Point mutations in a nanobody directed at a LytR/AlgR family response regulator

The target was a DNA-binding LytR/AlgR family response regulator from Flavobacteriaceae, possibly a single domain of it.

Target sequence: MKNLIIAFSGKNKIQYIQGLKDYLKIYVSHSPKPILTLMSFREINDKVSSQQFFRVHKSFIINASHIEAIQKSKIIIGKIRIPIGESYRADFLHRLGLK

Starting nanobody, numbered sequentially along the chain: QVQLQESGGGLVQAGGSLRLSCAASGTIFRLIRMGWYRQAPGKQREWVAGITGAGSANYADFVKGRFTISRDNAKNTVFLQMNSLKPEDTAVYYCNRNILPNGKTLNPWGKGTQVTVSS

The predicted pose of the binder on its target:
């Protein structure tokens, strides 16, 4: 998983992005392995649309087009339950037209 | 303001097919999971199918492969292809956001589109 250009060319295939200390894991549809990249959240925000990708937690950016449900303050994407950080909740819900 | 308009219903014999359409206003609907629901007289509204903005679809068990949900994000439209229709599919069909549990939504329901399946 070495080609960031391919991942960003198919932005609808990106499900969510998880931040670690020094790098990001980019999870894409139909791939069991994430793409690993040395980037900050600030850098990845410059490469994805803010109308489609939302920072929802200190450690997570999600693609709203892959949301299956929001339940008990968790975002459901496939088998993964992603937390909504308290400081991110209001902006996230407002931008989705949920409050 | 957000508006949903269902169409494509009608009278059809058992075994027949119909294609329902849901036209939505607003760019947020291209992004958000959308669903089809139905309500027969005297019954509660029930979920039929849902599709994410990225095109991942799920169905209620009673669908049994007979219906297909799809979307055209360029036209801001969601579809329900209904095949092998049965008299028990007779209902008013509605579309709406399908992102909260149990069909809960912040959007008002539309007028729906009547589907009537004769035996």
């Amino acid at each position: 998983m070495k080609n960031l250009i391919i991942a960003f060319s198919g932005k609808n295939k990106i499900q969510y992005i998880q931040g670690l200390k020094d790098y990001l894991k980019i999870y894409v549809s139909h791939s069991p392995k994430p793409i690993l990249t040395l980037m900050s959240f600030r850098e990845i925000n410059d490469k994805v649309s803010s109308q489609q990708f939302f920072r929802v937690h200190k450690s997570f950016i999600i693609n709203a087009s892959h949301i299956e449900a929001i339940q008990k303050s968790k975002i459901i994407i496939g088998k993964i339950r992603i937390p909504i950080g308290e400081s991110y909740r209001a902006d996230f819900l407002h931008r989705l037209g949920l409050k | 303001q957000v508006q949903l308009q269902e169409s494509g219903g009608g009278l059809v014999q058992a075994g027949g097919s119909l294609r329902l359409s849901c036209a939505a206003s607003g760019t947020i609907f291209r992004l958000i999971r959308m669903g089809w629901y139905r309500q027969a007289p005297g019954k509660q509204r029930e979920w039929v199918a849902g599709i994410t903005g990225a095109g991942s679809a799920n169905y209620a068990d009673f669908v049994k492969g007979r219906f297909t949900i799809s979307r055209d994000n360029a036209k801001n439209t969601v579809f329900l292809q209904m095949n092998s229709l049965k008299p028990e599919d007779t209902a008013v069909y509605y579309c709406n956001r399908n992102i909260l549990p149990n069909g809960k939504t912040l959007n008002p329901w539309g007028k729906g589109t009547q589907v009537t399946v004769s035996s």

Every structure and effect reported here came from computational prediction, and none was measured.

1. The predicted effect of Leu31→Ile, in the nanobody's CDR1, was much stronger binding. Leucine had rested against target Gln52 and Ala64, whereas isoleucine kept Ala64 and exchanged Gln52 for Gln51 and Ser65. Branching closer to the backbone may have suited the short helix carrying Ala64 and Ser65. This variant became the working design.

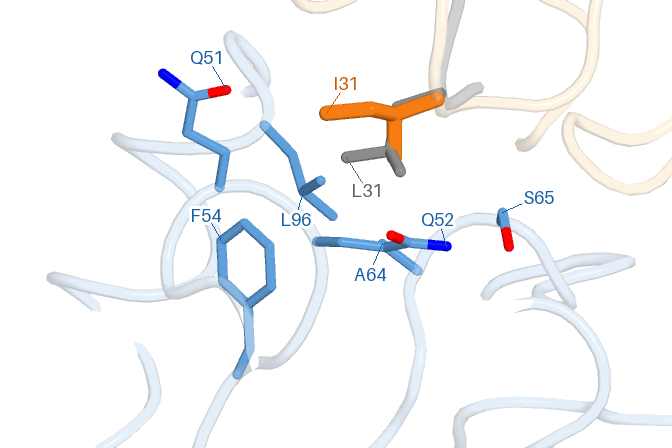
Leu31→Ile near target Gln51, Gln52, Ala64 and Ser65, with the old side chain in gray, the new one in orange and target residues in blue. The close-ups each come from a single predicted structure, whose polar contacts are dashed; the text counts only contacts that most of the models share.

2. With Ala54→Leu in CDR2, recognition of the target was predicted to deteriorate sharply. Alanine had lain against target Ser65 and His66, with a main-chain hydrogen bond to Ser65. The variant could not be placed reliably on the target and was dropped. So close an approach of the backbones plausibly favored a small side chain.

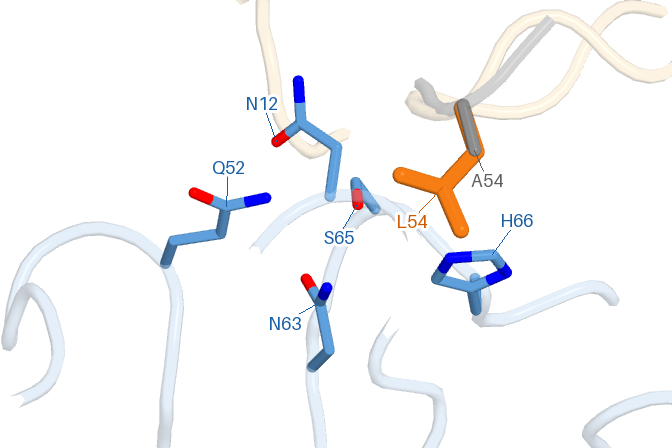
Ala54→Leu, overlaid on the earlier design's pose, with target Asn63, Ser65 and His66.

3. Ile31→Thr with Thr52→Pro gave what was predicted to be a far worse binder, with no dependable binding mode. Ile31 had contacted target Gln51, Ala64 and Ser65, while Thr52 in CDR2 had only grazed target Ser65, Ile67 and Glu68. Threonine offered less nonpolar surface at position 31, and proline could have distorted CDR2. Either might have been responsible, and neither was kept.

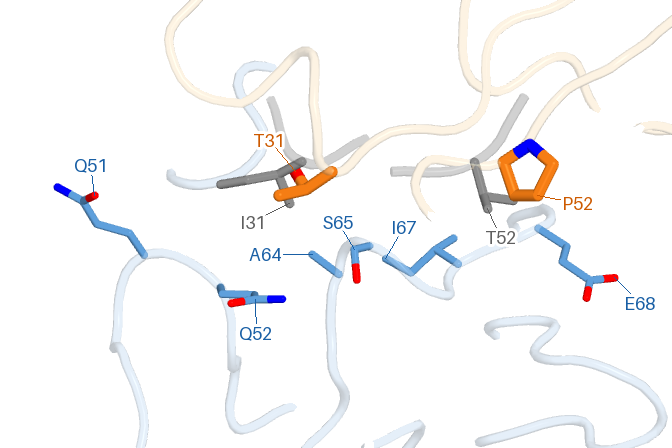
Ile31→Thr and Thr52→Pro with target Gln51, Ala64, Ser65, Ile67 and Glu68.

4. When Ile31→Tyr and Ile32→Val were introduced, the modelled complex was weaker. Tyrosine lay against target Gln51 and Gln52 but gave up isoleucine's packing on Ala64 and Ser65. Valine brushed target Ala64 and Leu96, where Ile32 had made only light contact with Leu96. Reduced contact with the helix may have mattered, although the two mutations were not separated. The working design was unchanged.

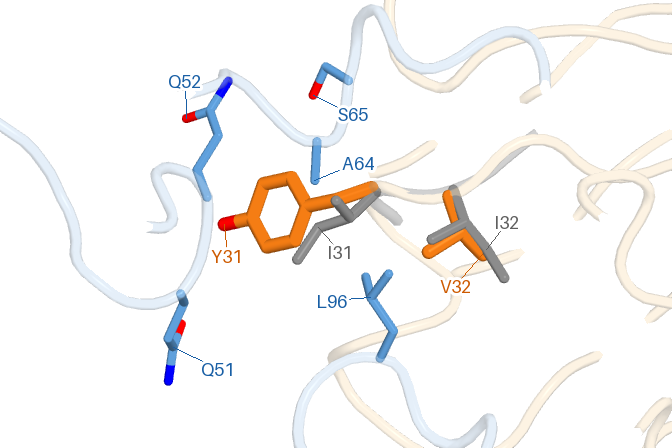
Ile31→Tyr and Ile32→Val with target Gln51, Gln52, Ala64, Ser65 and Leu96.

5. Together, Ile28→Leu and Gly53→Val pushed predicted binding steeply downward, leaving no trustworthy pose, and were discarded. Ile28 in CDR1 had packed against target Leu96, and Gly53 in CDR2 had hydrogen-bonded to the backbone of target Ser65. Leucine preserved the hydrophobic character of position 28, so suspicion fell more on valine, which added bulk where the two main chains met.

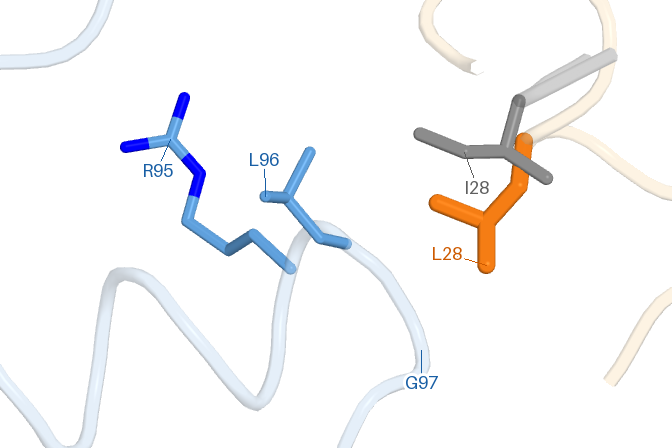
Ile28→Leu, overlaid on the earlier design's pose, with target Arg95, Leu96 and Gly97.

6. The expected result of Ile28→Phe with Gly53→Ser was much weaker binding. The same contacts with target Leu96 and Ser65 were at stake, and again no reliable complex emerged, so the pair was set aside. Glycine can adopt backbone angles that are unfavorable even for serine, which could explain both results. However, position 28 had changed each time and remained a possible cause.

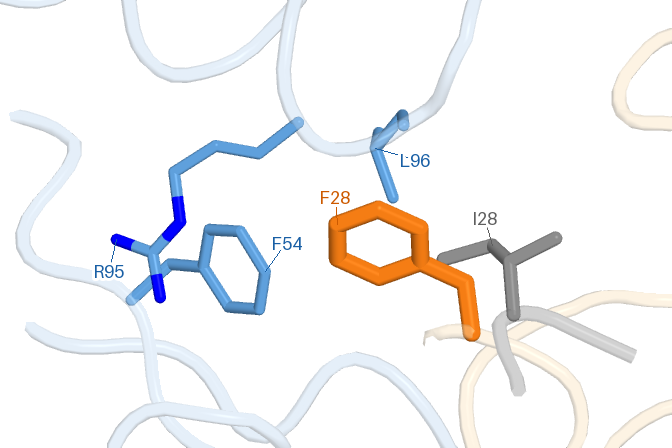
Ile28→Phe with target Phe54, Arg95 and Leu96.

7. With Thr52→Asp alone, recognition was expected to deteriorate severely. Threonine's light contacts with target Ser65, Ile67 and Glu68 gave way to an uncertain pose, and the mutation was rejected. A carboxylate might have been repelled by Glu68. Threonine may also have supported the shape of CDR2, a role its sparse contacts would not reveal.

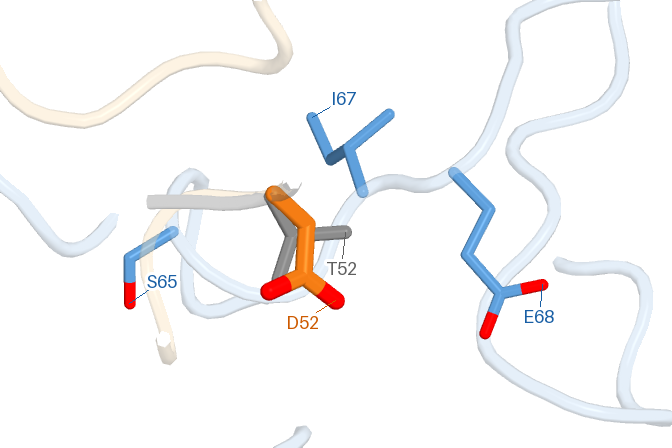
Thr52→Asp, overlaid on the earlier design's pose, with target Ser65, Ile67 and Glu68.

8. Ile99→Leu, in CDR3, was predicted to yield a better binder and was carried forward. Isoleucine had packed against target Ile67, Ala69, Ile70 and Leu98. Leucine retained the packing on Leu98 and the main-chain hydrogen bond to Ile70, while nanobody Ile31 gained contact with target Gln52. The reduced packing at position 99 did not explain the gain, though leucine may have let the nanobody settle differently on this hydrophobic patch.

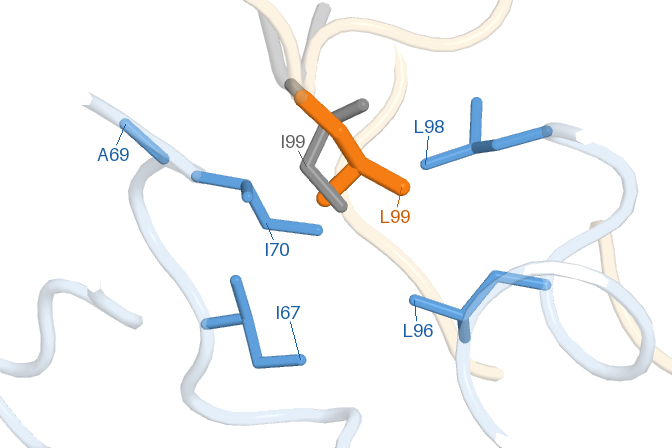
Ile99→Leu with target Ile67, Ala69, Ile70 and Leu98.

9. When Arg97→Gln and Leu100→Asp were made in CDR3, the computed complex was far weaker. Arginine had hydrogen-bonded to the backbone of target Leu96, whereas the shorter glutamine merely skimmed Leu96 and Leu98. Aspartate lost leucine's faint contact with target Ile70. Both the missing bond and a new charge near a nonpolar surface could have contributed, and neither mutation was retained.

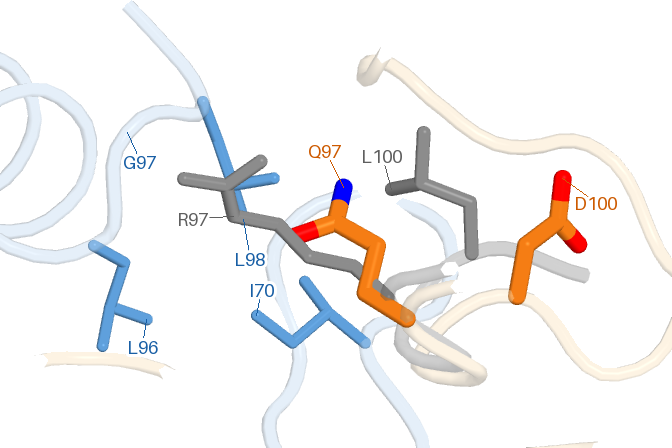
Arg97→Gln and Leu100→Asp with target Ile70, Leu96, Gly97 and Leu98.

10. On its own, Leu100→Pro drove predicted binding far downward and was not adopted. Proline lightly touched target Glu68 and Ala69 as well as leucine's partner, Ile70, but the neighboring nanobody residue Leu99 lost its main-chain hydrogen bond to Ile70. Proline restricts the conformation of the residue before it, and so probably pulled Leu99 out of alignment with the target strand.

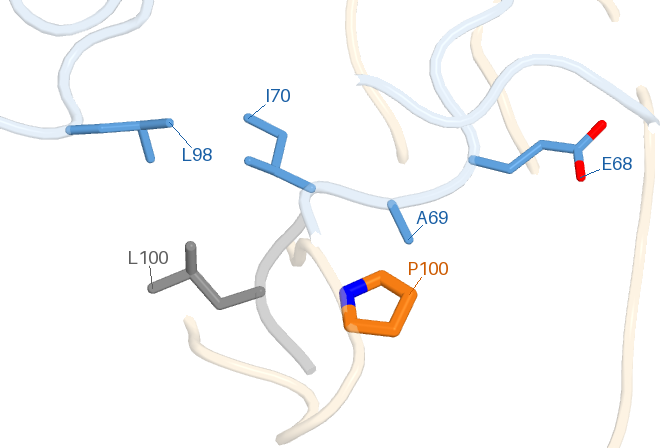
Leu100→Pro with target Glu68, Ala69, Ile70 and Leu98.

11. The computed consequence of Thr52→Phe was a large loss of binding. Threonine had sat just within reach of target Ser65, Ile67 and Glu68, and with an aromatic ring in its place no convincing pose was found. Since aspartate had fared similarly, the position seemed to depend on threonine's particular size and shape, beyond any effect of charge. Threonine was retained.

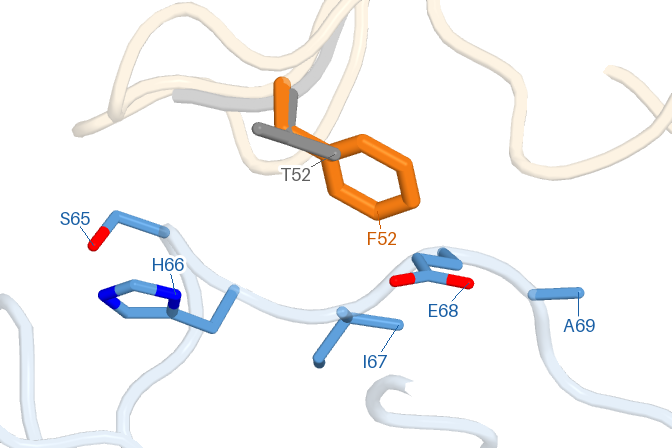
Thr52→Phe, overlaid on the earlier design's pose, with target Ser65, Ile67 and Glu68.

12. With Thr52→Ser and Ala54→Tyr, recognition was predicted to deteriorate greatly. Serine still grazed target Ser65 and Ile67, but no longer Glu68. Tyrosine kept the main-chain bond to target Ser65 and the packing on His66, lost the packing on Ser65, and reached target Asn12, Lys13 and Ser29. This wider footprint did not account for the decline, which could have arisen at either position. Both mutations were abandoned.

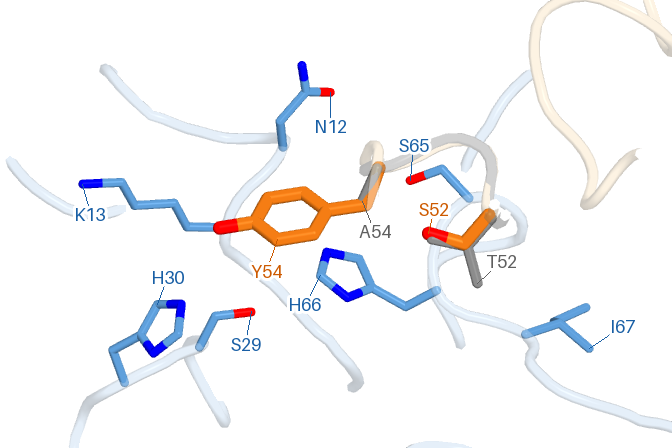
Thr52→Ser and Ala54→Tyr with target Asn12, Lys13, Ser29, Ser65, His66 and Ile67.

13. Leu100→Ala was expected to be a roughly neutral change for binding. Alanine touched target Ile70 lightly, just as leucine had. The long side chain therefore appeared dispensable, supporting the view that proline had acted through the backbone. The working design kept leucine.

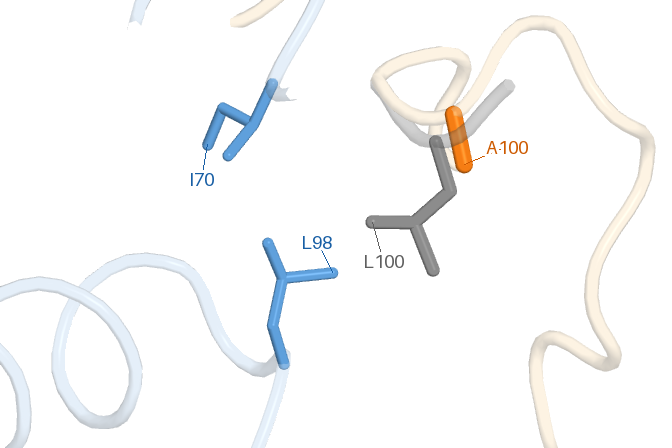
Leu100→Ala with target Ile70 and Leu98.

14. When Ile32→Leu was introduced in CDR1, the predicted complex was weaker. Isoleucine had only brushed target Ala64 and Leu96. Leucine packed more fully against Leu96, but the adjacent nanobody residue Ile31 lost contact with target Gln51 and Gln52. The local gain thus seemed to come at the cost of the loop's placement, and isoleucine was kept.

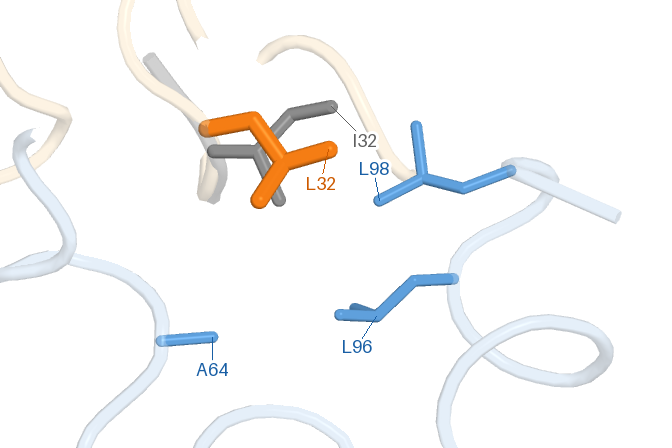
Ile32→Leu with target Ala64, Leu96 and Leu98.

15. In combination, Ile28→Pro and Ile31→Met moved predicted binding downward. Proline made no lasting contact where Ile28 had packed against target Leu96. Methionine lay against target Ser65 and formed a main-chain hydrogen bond with it, but relinquished Gln51, Gln52 and Ala64. The new bond apparently did not compensate for the packing lost at the two positions, and the variant was not pursued.

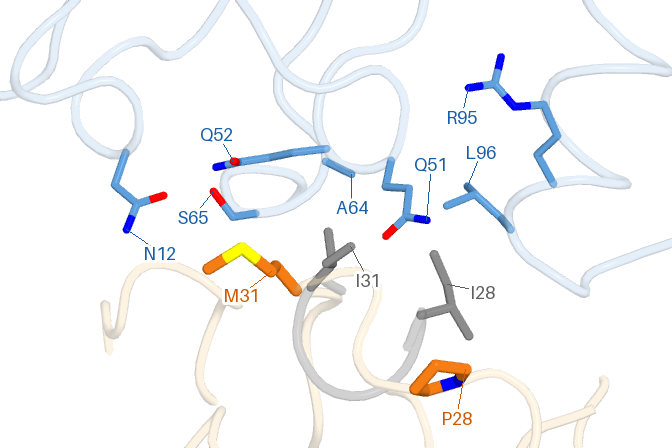
Ile28→Pro and Ile31→Met with target Gln51, Gln52, Ala64, Ser65 and Leu96.

16. The predicted effect of Ile31→Phe with Leu106→Pro was stronger binding. Phenylalanine gave up target Ala64 but stayed against Gln51 and Gln52, while its backbone formed hydrogen bonds with Ser65. It thereby combined features seen separately with tyrosine and methionine. In CDR3, proline preserved leucine's packing on target Leu98, and nanobody Leu100 now joined it there. A better-seated CDR1 or a stiffer CDR3 could each have helped, and both mutations entered the working design.

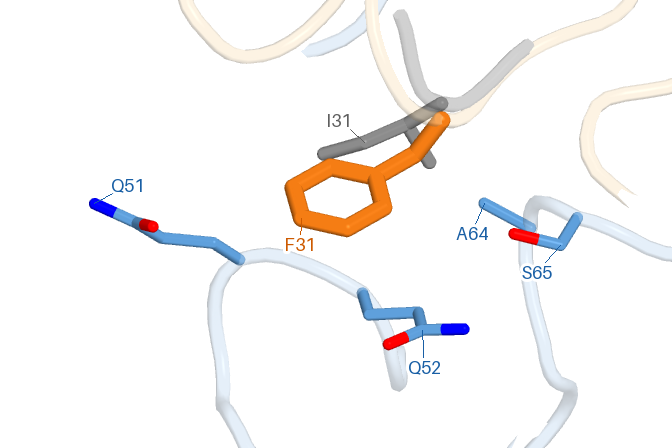
Ile31→Phe with target Gln51, Gln52, Ala64 and Ser65.

The best design overall was that of variant 16, which differed from the start by Leu31→Phe, Ile99→Leu and Leu106→Pro. Its interface was modelled with confidence, and it was predicted to bind far better than the starting nanobody.

Final sequence: QVQLQESGGGLVQAGGSLRLSCAASGTIFRFIRMGWYRQAPGKQREWVAGITGAGSANYADFVKGRFTISRDNAKNTVFLQMNSLKPEDTAVYYCNRNLLPNGKTPNPWGKGTQVTVSS

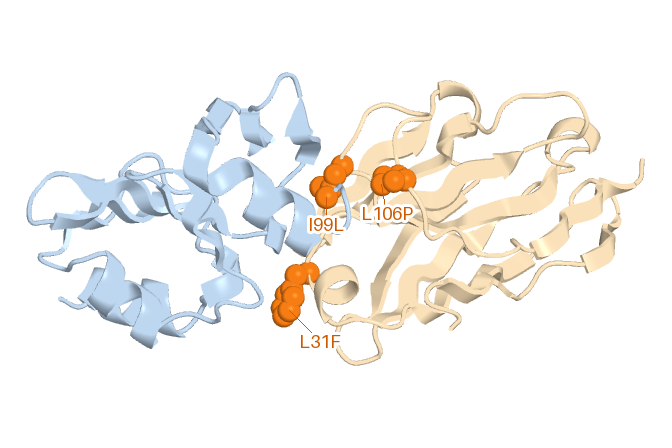
The final complex, with the target in pale blue, the nanobody in pale orange and the side chains that differ from the start as orange spheres.

The predictions favored a binder that met this target through main-chain hydrogen bonds flanked by nonpolar packing. Target Ser65 received such bonds from nanobody Phe31, Gly53 and Ala54, and target Ile70 from Leu99. Position 31 did best with isoleucine or, alongside Pro106, with phenylalanine lying against target Gln51 and Gln52. Leucine was preferred at position 99, facing target Ile67, Ile70 and Leu98, with nanobody Leu100 and Pro106 also covering Leu98. Nanobody Ile28 supplied hydrophobic packing on target Phe54 and Leu96, and Arg97 a long hydrogen-bond donor that reached the backbone of target Gly97, although neither was tested alone. Nanobody Arg33, which lay against target Glu68, was never varied.

The predictions also favored keeping the nanobody's compact Thr52, Gly53 and Ala54, since every variant that altered this stretch fared much worse. They argued against bulk at position 54, an acidic or aromatic residue at 52, leucine at 32, and proline at 100, where alanine was tolerated. Extra side-chain contact brought no expected benefit when it came at the expense of a neighbor's packing or backbone pairing.